# Reshaping a minibinder against a bacterial PD(D/E)XK endonuclease domain protein

The target, a bacterial PD(D/E)XK endonuclease domain-containing protein: MHIKTKGYIAEMYVAARLIEDGWRVLNPIGENNRYDLVAEKDGKFVRIQVKYVTPKNGAMDVNCRSSNNWSVLSYSAKEIDVIAAFNPEDKLIYYIPVSEINKCTFKLRIKPTKNRQKLKVHLTDDFVKLKF

The starting binder, 85 residues long: QTLKERFLFAFSKEVERYSKNPKVSSAAHIFFFYFLKAMEHSDDPEEYEEVFETVFEVLGRVAKRARFDDEEEEDFEEILRELRQ

Structure prediction before any mutation:
């Protein structure tokens, strides 16, 4: 499937979930280089970039790098507020605030691993709600 | 009748099914925009089918939620009317 088609599918599912949760969804007109849609509720506006992320080895690896910036801090509060990661296998959506991003890739673990020490693991269950 | 025309017709029928609810109609404009964008970039019938199935699914979800909200409001209005008698 064409990568742009995957993106539009993910955006439709994200928009639908936001609408179900009582948000208004706004589409930017024209070209936008950082976010795909805006969610509005009670006068608060959340700039959202949508990512289509197929799980691999029990995790979703969300690419947070901008093509115009090679630093791990390629996203900021000036550009976007949240990355919405869509899993096409279960149609679930995970909202990653930009404040949580300190690497080029943000890994969401679907299942914890057994018999291993973990310092920091981001689980999908901790990102299911859009927070503003 | 082209494949695109067949999908557009099927989409219009689904939107018409929910046309009396402004929440559904507003959502349909958003999903129609994404549908057109996807069809602009693809000639693959399997991609058209997947995009269309997505539109049906997401529109149905929004419509179901809107009907549930409306039913809760109607039940409350009925209770108030009965209490006022």
């Amino acid at each position: 499937m064409h990568i742009k088609t995957k993106g539009y599918i993910a955006e439709m599912y994200v928009a639908a979930r936001l609408i179900e949760d009582g948000w208004r969804v706004l589409n930017p007109i024209g070209e936008n280089n950082r976010y795909d849609l805006v969610a509005e509720k009670d006068g608060k506006f959340v700039r959202i970039q949508v990512k289509y992320v197929t799980p691999k080895n029990g995790a979703m690896d969300v690419n947070c790098r901008s093509s115009n910036n090679w630093s791990v801090l390629s996203y900021s509060a000036k550009e976007i507020d949240v990355i919405a990661a869509f899993n096409p296998e279960d149609k679930l959506i995970y909202y990653i605030p930009v404040s949580e991003i300190n690497k080029c890739t943000f890994k969401l673990r679907i299942k914890p691993t057994k018999n291993r020490q973990k310092l920091k693991v981001h689980l999908t269950d901790d990102f299911v709600k859009l927070k503003f | 009748q082209t494949l695109k025309e067949r999908f557009l017709f099927a989409f219009s029928k689904e939107v018409e099914r929910y046309s009396k609810n402004p929440k559904v109609s507003s959502a349909a404009h958003i999903f129609f925009f994404y549908f057109l964008k996807a069809m602009e970039h693809s000639d693959d019938p399997e991609e058209y089918e997947e995009v269309f199935e997505t539109v049906f699914e997401v529109l149905g979800r929004v419509a179901k939620r809107a009907r549930f909200d409306d039913e809760e409001e109607e039940d409350f209005e009925e209770i108030l009317r009965e209490l006022r008698q």

The binder lays its second and third helices against a helical stretch of the target running from Lys4 to Glu20. The target's Tyr8, Ile9, Met12, Tyr13, Ala16 and Ile19 offer a largely nonpolar surface, bordered by its N-terminus, Glu11, Glu20, Val25 and Asn27.

Every structure and binding change here is a computational prediction, not an observation. Each step makes its swaps in the reference, the best binder so far.

## Step 1

With tyrosine 34 to lysine and arginine 61 to lysine, predicted binding is far weaker than that of the starting reference. Lys34 keeps the tyrosine's contacts with the target's Glu11, Met12 and Asn27, now salt-bridging Glu11 and also hydrogen-bonding to the Asp36 backbone. Lys61, however, hardly reaches the target's Glu20, which arginine both packs against and salt-bridges. That loss seems the likelier liability.

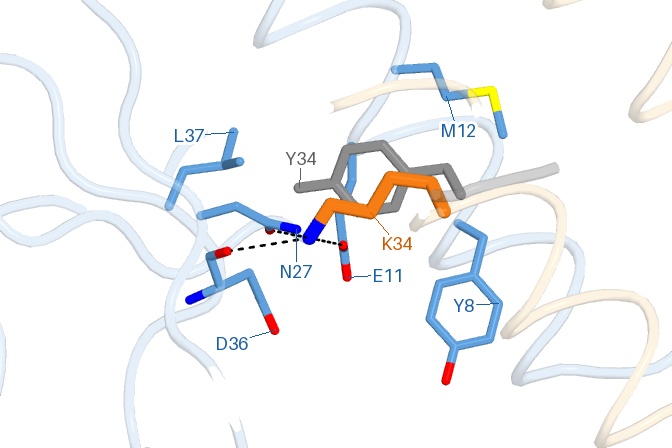
Tyrosine 34 to lysine near the target's Glu11, Met12, Asn27 and Asp36, with the old side chain gray, the new one orange and target residues blue. Only one of the repeated predictions is pictured each time, with dashes for its possible hydrogen bonds; some don't hold up in repeat predictions, and the text doesn't count them.

## Step 2

The binder bearing histidine 41 to tyrosine and arginine 61 to methionine is predicted to stick about as well as the reference, which stays. Tyr41 adds the target's His2 to its contacts with Lys4 and Tyr8. Met61 gives up the salt bridge but lies along the target's Ala16, Arg17 and Glu20. Broader packing at either position may offset the lost charge pair.

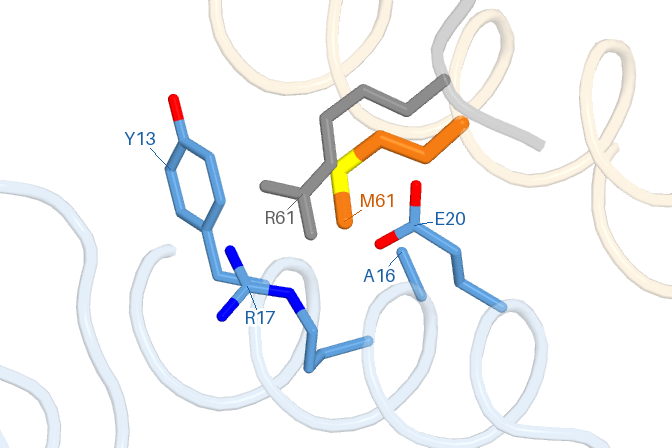
Arginine 61 to methionine beside the target's Ala16, Arg17 and Glu20.

## Step 3

After phenylalanine 31 to lysine, phenylalanine 33 to tyrosine, arginine 61 to leucine and arginine 65 to tyrosine, predicted affinity drops sharply. No reliable complex emerges, so there are no new contacts to read. I suspect Lys31, which puts a charge where a ring sits against the target's nonpolar Met12 and Ala16, but the swaps cannot be separated.

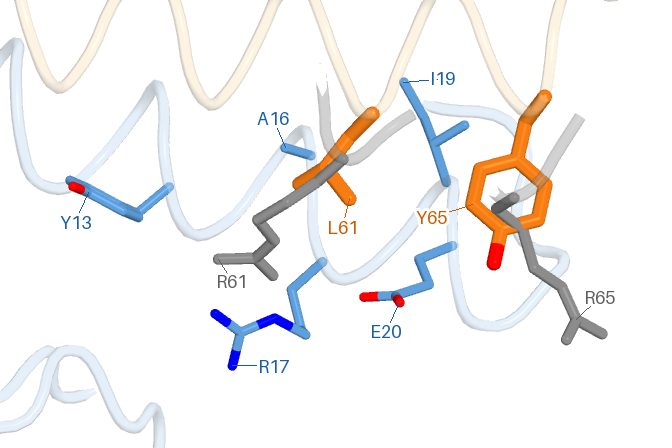
Arginine 61 to leucine and arginine 65 to tyrosine, with the target's Ala16, Arg17, Ile19 and Glu20.

## Step 4

The binder with arginine 65 to alanine and aspartate 69 to arginine is expected to bind more avidly, and becomes the reference. Ala65 still touches the target's Glu20, while loop position 69 makes no lasting target contact with either side chain. The binder's Phe33 settles against the target's Asn27, but these small changes do not really explain the gain.

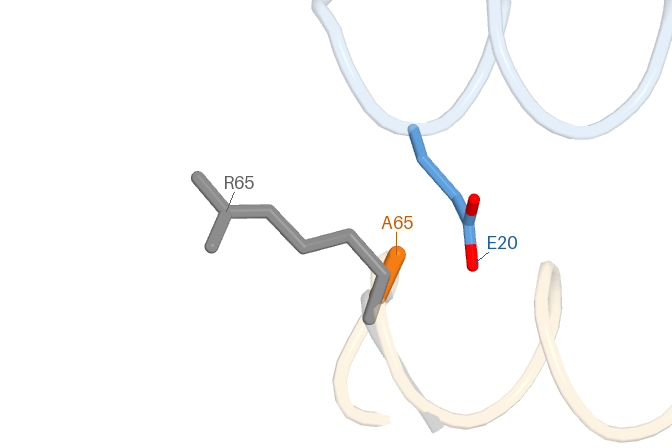
Arginine 65 to alanine next to the target's Glu20.

## Step 5

The variant with lysine 37 to alanine and alanine 38 to arginine associates less readily than the reference in the model. Arg38 spreads over the target's His2, Lys4, Thr5 and Tyr8, hydrogen-bonding to Thr5. Ala37 keeps the target's Tyr8 but forfeits a salt bridge to its Glu31. The binder's Ile30, Phe31 and Phe33 all lose contacts, suggesting that bulk at 38 shifts the helix.

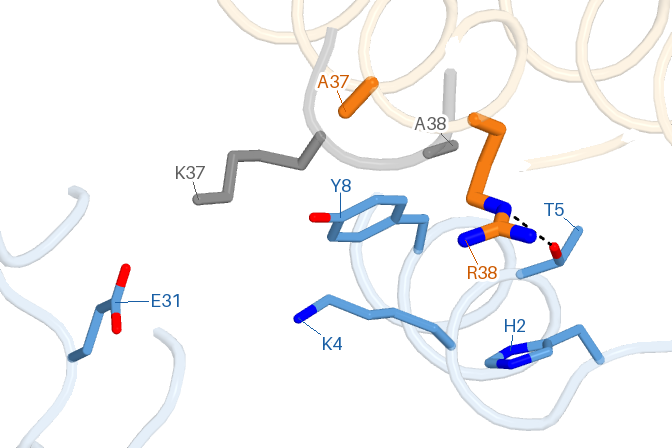
Lysine 37 to alanine and alanine 38 to arginine, with the target's Lys4, Thr5, Tyr8 and Glu31.

## Step 6

For glutamate 50 to glutamine with valine 62 to methionine, computed binding is weaker than the reference's. Gln50 keeps the target's Met1 but leaves Ile9. Met62 extends beyond the target's Ala16 and Ile19 to Glu20, while the binder's Phe31 loses Ala16 and its Val55 loses Met12. The longer methionine may crowd a patch that valine already fills.

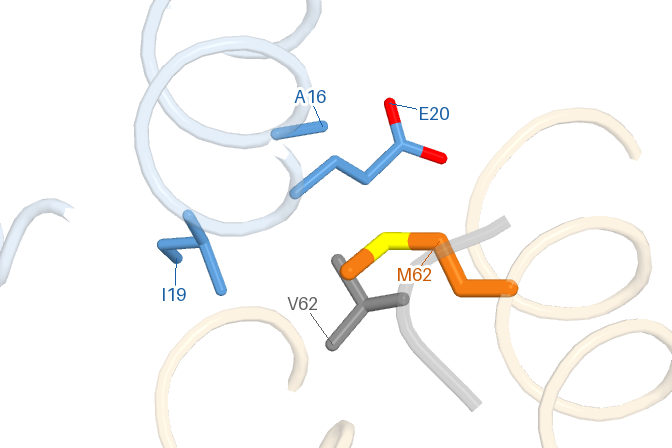
Valine 62 to methionine against the target's Ala16, Ile19 and Glu20.

## Step 7

Carrying phenylalanine 31 to tyrosine and glutamate 50 to phenylalanine, the binder is predicted to stick far worse than the reference. Phe50 touches the target's Met1 and Ile9, as glutamate does. Tyr31 hydrogen-bonds to the backbone of the target's Met12 and Ala16 but no longer packs against Ala16. Helical backbone groups already have partners, so those bonds may poorly repay burying a hydroxyl.

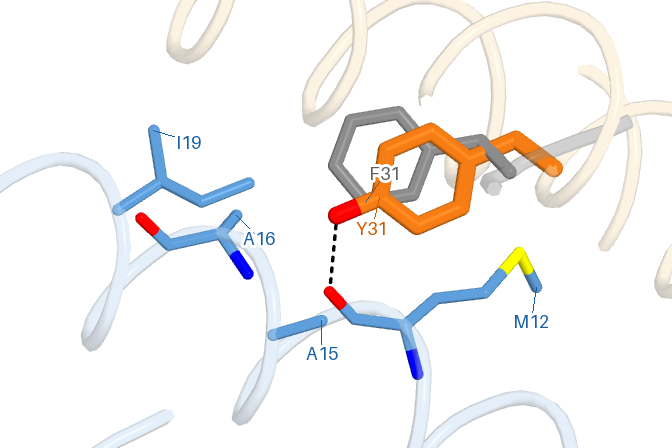
Phenylalanine 31 to tyrosine among the target's Met12, Ala15, Ala16 and Ile19.

## Step 8

Following phenylalanine 31 to leucine and phenylalanine 33 to tyrosine, predicted affinity is reduced. Tyr33 rests on the target's Asn27 as before. Leu31 keeps the target's Met12 but falls short of Ala16. Being nonpolar may not suffice here, since phenylalanine's reach also seems to matter.

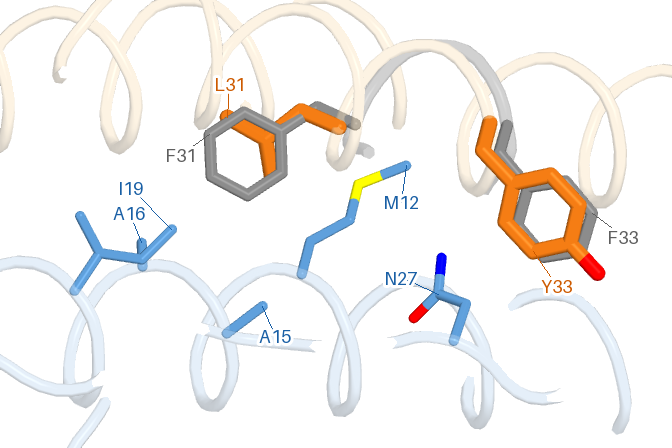
Phenylalanine 31 to leucine and phenylalanine 33 to tyrosine, with the target's Met12, Ala16 and Asn27.

## Step 9

With alanine 27 to glycine and glutamate 57 to lysine, the binder is expected to bind far less avidly than the reference, and the model cannot place it reliably. Ala27 only grazes the target's Ile19, but glycine could loosen the binder's second helix. Lysine reverses the charge of Glu57 and cannot accept a hydrogen bond from the target's Tyr13. Either could be responsible.

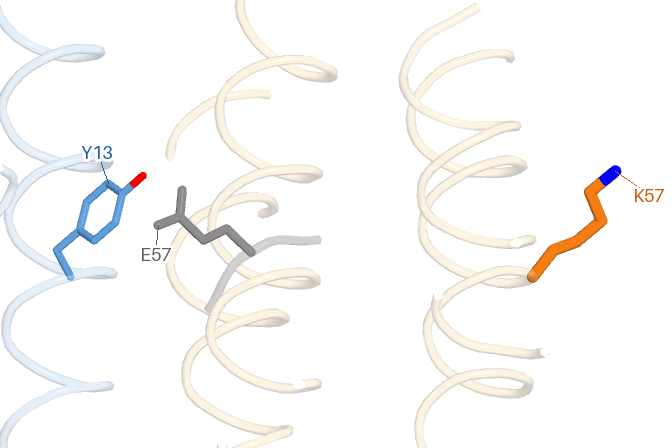
Glutamate 57 to lysine near the target's Tyr13, with the variant laid onto the earlier design's pose.

## Step 10

The variant combining lysine 37 to glutamate, alanine 38 to methionine, histidine 41 to arginine and threonine 54 to asparagine is predicted to associate less readily than the reference. Glu37 loses the salt bridge to the target's Glu31, and Arg41 brings positive charge close to the target's Lys4. Asn54 hydrogen-bonds to the target's Tyr13 but leaves Met12. Met38 reaches the target's Thr5 and Ile9, while the binder's Ile30, Phe31 and Phe33 lose the same contacts as in step 5, again hinting at crowding.

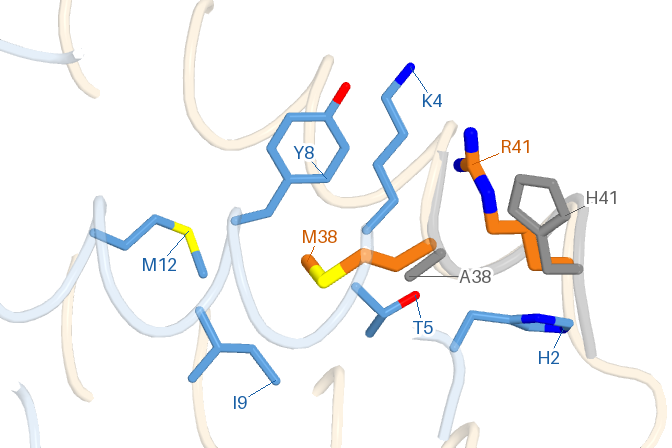
Histidine 41 to arginine and alanine 38 to methionine near the target's Lys4, Thr5, Tyr8 and Ile9, with the old binder laid onto the new pose.

## Step 11

For tyrosine 34 to lysine with histidine 41 to tyrosine, predicted binding is stronger, and this becomes the reference. Lys34 again salt-bridges the target's Glu11 and hydrogen-bonds to Asn27 and the Asp36 backbone, a good setting for an amine. Tyr41 covers the target's His2, Lys4 and Tyr8, and the target's Thr5 now bonds to the binder's Ala38 backbone instead of its Glu47.

Both swaps appeared earlier alongside a replacement of Arg61, which may have masked their value. Their separate contributions remain unknown.

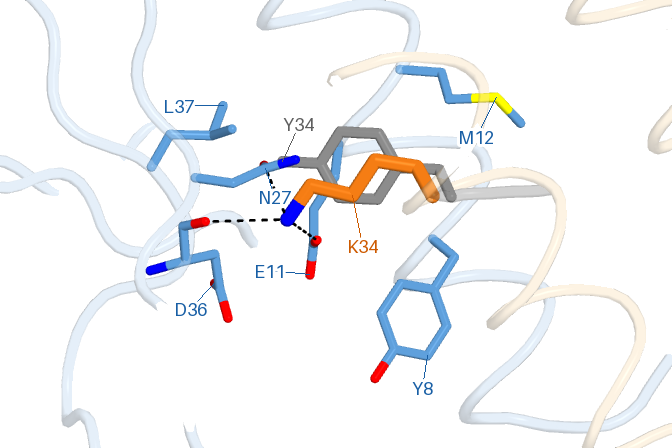
Tyrosine 34 to lysine among the target's Glu11, Met12, Asn27 and Asp36.

## Step 12

The binder bearing glutamate 50 to alanine and glutamate 57 to aspartate sticks about as well in the model, so the reference stands. Ala50 all but leaves the target's Met1. Asp57 preserves the hydrogen bond to the target's Tyr13 and a salt bridge to Lys91 that Glu57 makes in this reference. The carboxylate apparently matters more than its tether's length.

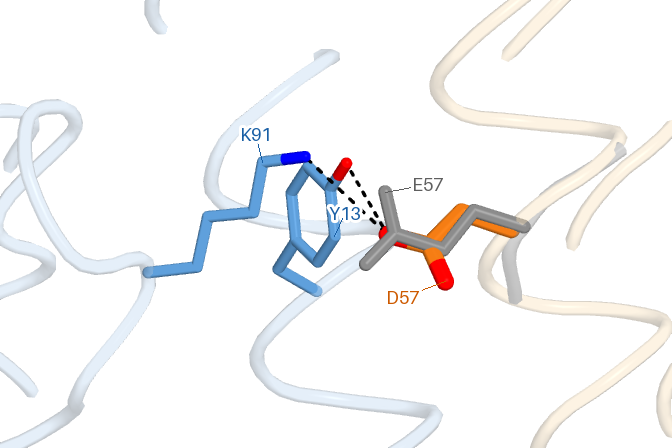
Glutamate 57 to aspartate with the target's Tyr13 and Lys91.

## Step 13

After isoleucine 30 to leucine, glutamate 50 to alanine, glutamate 57 to aspartate and valine 62 to alanine, predicted affinity is greatly reduced. The middle two were tolerated together in step 12, which implicates positions 30 and 62. Leu30 moves from the target's Val25 to Asn27, and Ala62 keeps Ile19 but loses Ala16. The binder's Lys34 also loses its hydrogen bond to Asn27 and Asp57 its salt bridge, as though the whole interface has slipped.

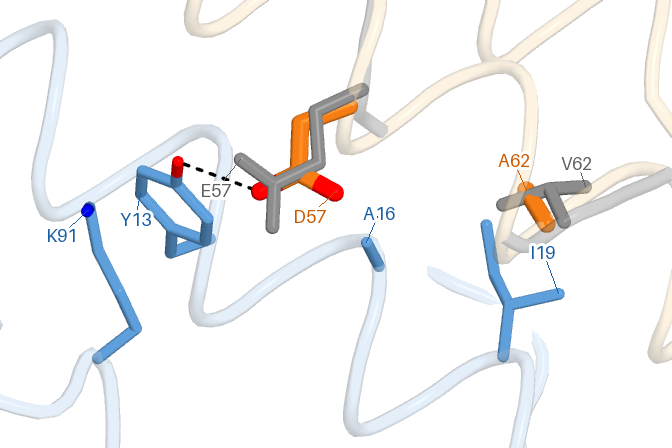
Glutamate 57 to aspartate and valine 62 to alanine, with the target's Tyr13, Ala16, Ile19 and Lys91.

## Step 14

With leucine 36 to glycine, serine 42 to alanine, glutamate 50 to lysine and leucine 59 to methionine, the binder is expected to bind more avidly, and takes over as the reference. The backbone of Ala42, in a loop, gains a hydrogen bond to the target's Thr5. Lys50 lies against the target's Met1, as glutamate does. Positions 36 and 59 make no persistent target contact, so any effect is probably indirect. No single swap can take the credit.

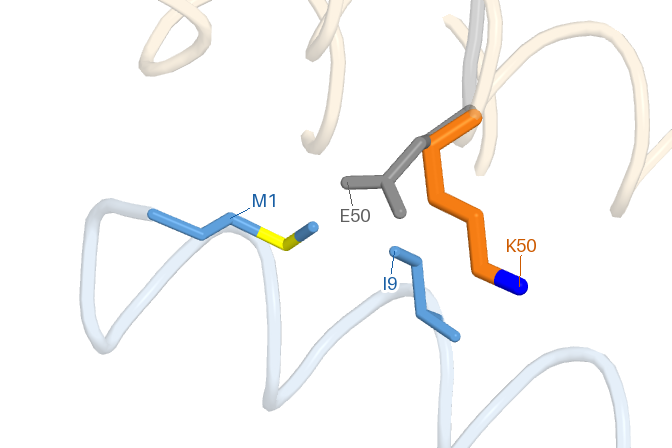
Glutamate 50 to lysine near the target's Met1 and Ile9.

## Step 15

The variant with glutamate 47 to aspartate and valine 51 to alanine is predicted to associate about as readily as the reference, which is retained. Asp47 still meets the target's Met1, while Ala51 only brushes Ile9, where valine packs. This end of the binder's third helix seems tolerant of shorter side chains.

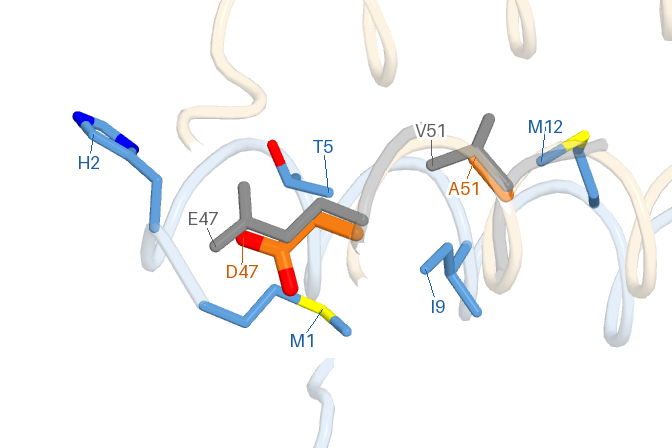
Glutamate 47 to aspartate and valine 51 to alanine beside the target's Met1, Ile9 and Met12.

## Step 16

For lysine 34 to methionine, tyrosine 41 to tryptophan, lysine 50 to valine and arginine 61 to histidine, computed binding is weaker than the reference's. Met34 still packs against the target's Glu11 and Met12 but loses all of lysine's polar bonds. His61 and Val50 scarcely reach the target's Glu20 and Met1, respectively. Trp41 adds contact with the target's Thr5, apparently too little to compensate.

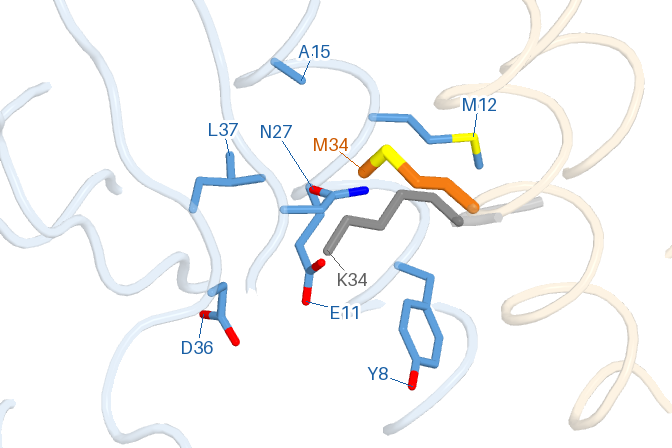
Lysine 34 to methionine among the target's Glu11, Met12, Asn27 and Asp36.

## Step 17

The binder bearing glutamate 47 to aspartate and arginine 61 to serine is predicted to stick worse than the reference. Asp47 keeps the target's Met1 and was tolerated in step 15, which points to position 61. Ser61 hydrogen-bonds to the target's Glu20, probably a poor substitute for arginine's packing and salt bridge.

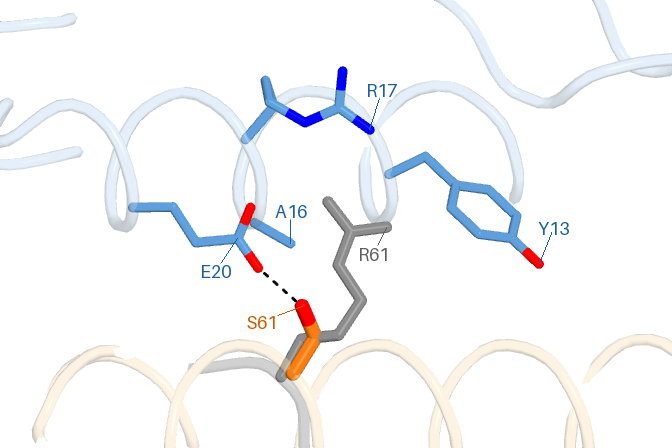
Arginine 61 to serine near the target's Arg17 and Glu20.

## What this target wants

The best design is that of step 14, carrying the swaps of steps 4, 11 and 14. It has a confidently modelled interface and is predicted to bind far better than the start.

Its sequence: QTLKERFLFAFSKEVERYSKNPKVSSAAHIFFFKFGKAMEYADDPEEYEKVFETVFEVMGRVAKAARFRDEEEEDFEEILRELRQ

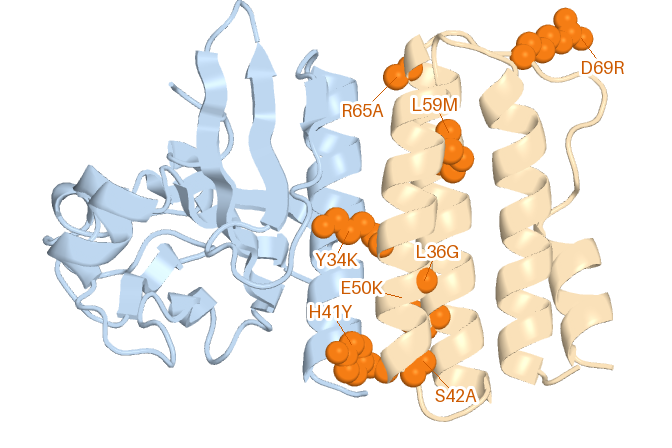
The final complex, with the target pale blue, the binder pale orange and side chains that differ from the start as orange spheres.

The predictions favor a closely fitted nonpolar center, though swaps always came in groups, so each preference is an inference. The binder's Phe31, Thr54, Val55, Val58 and Val62 cover the target's Met12, Tyr13, Ala16 and Ile19, with the binder's Ile30 on Val25. Every variant that changes position 30, 31 or 62 fares worse in the model.

Around that center, they favor matched charges: lysine at binder position 34 for the target's Glu11, Asn27 and Asp36 backbone, an acid at 57 for its Tyr13 and Lys91, and arginine at 61 for its Glu20. Methionine at 61, which keeps the packing, appears tolerable. Near the target's N-terminus they favor keeping the binder's Lys37, with tyrosine at 41 and alanines at 38 and 42, whose backbones bond to the target's Thr5. Binder positions 47, 50 and 51 look more forgiving.

They disfavor polar groups at binder position 31, bulk at 38, positive charge facing the target's Lys4, and side chains at 61 that no longer pack against its Glu20.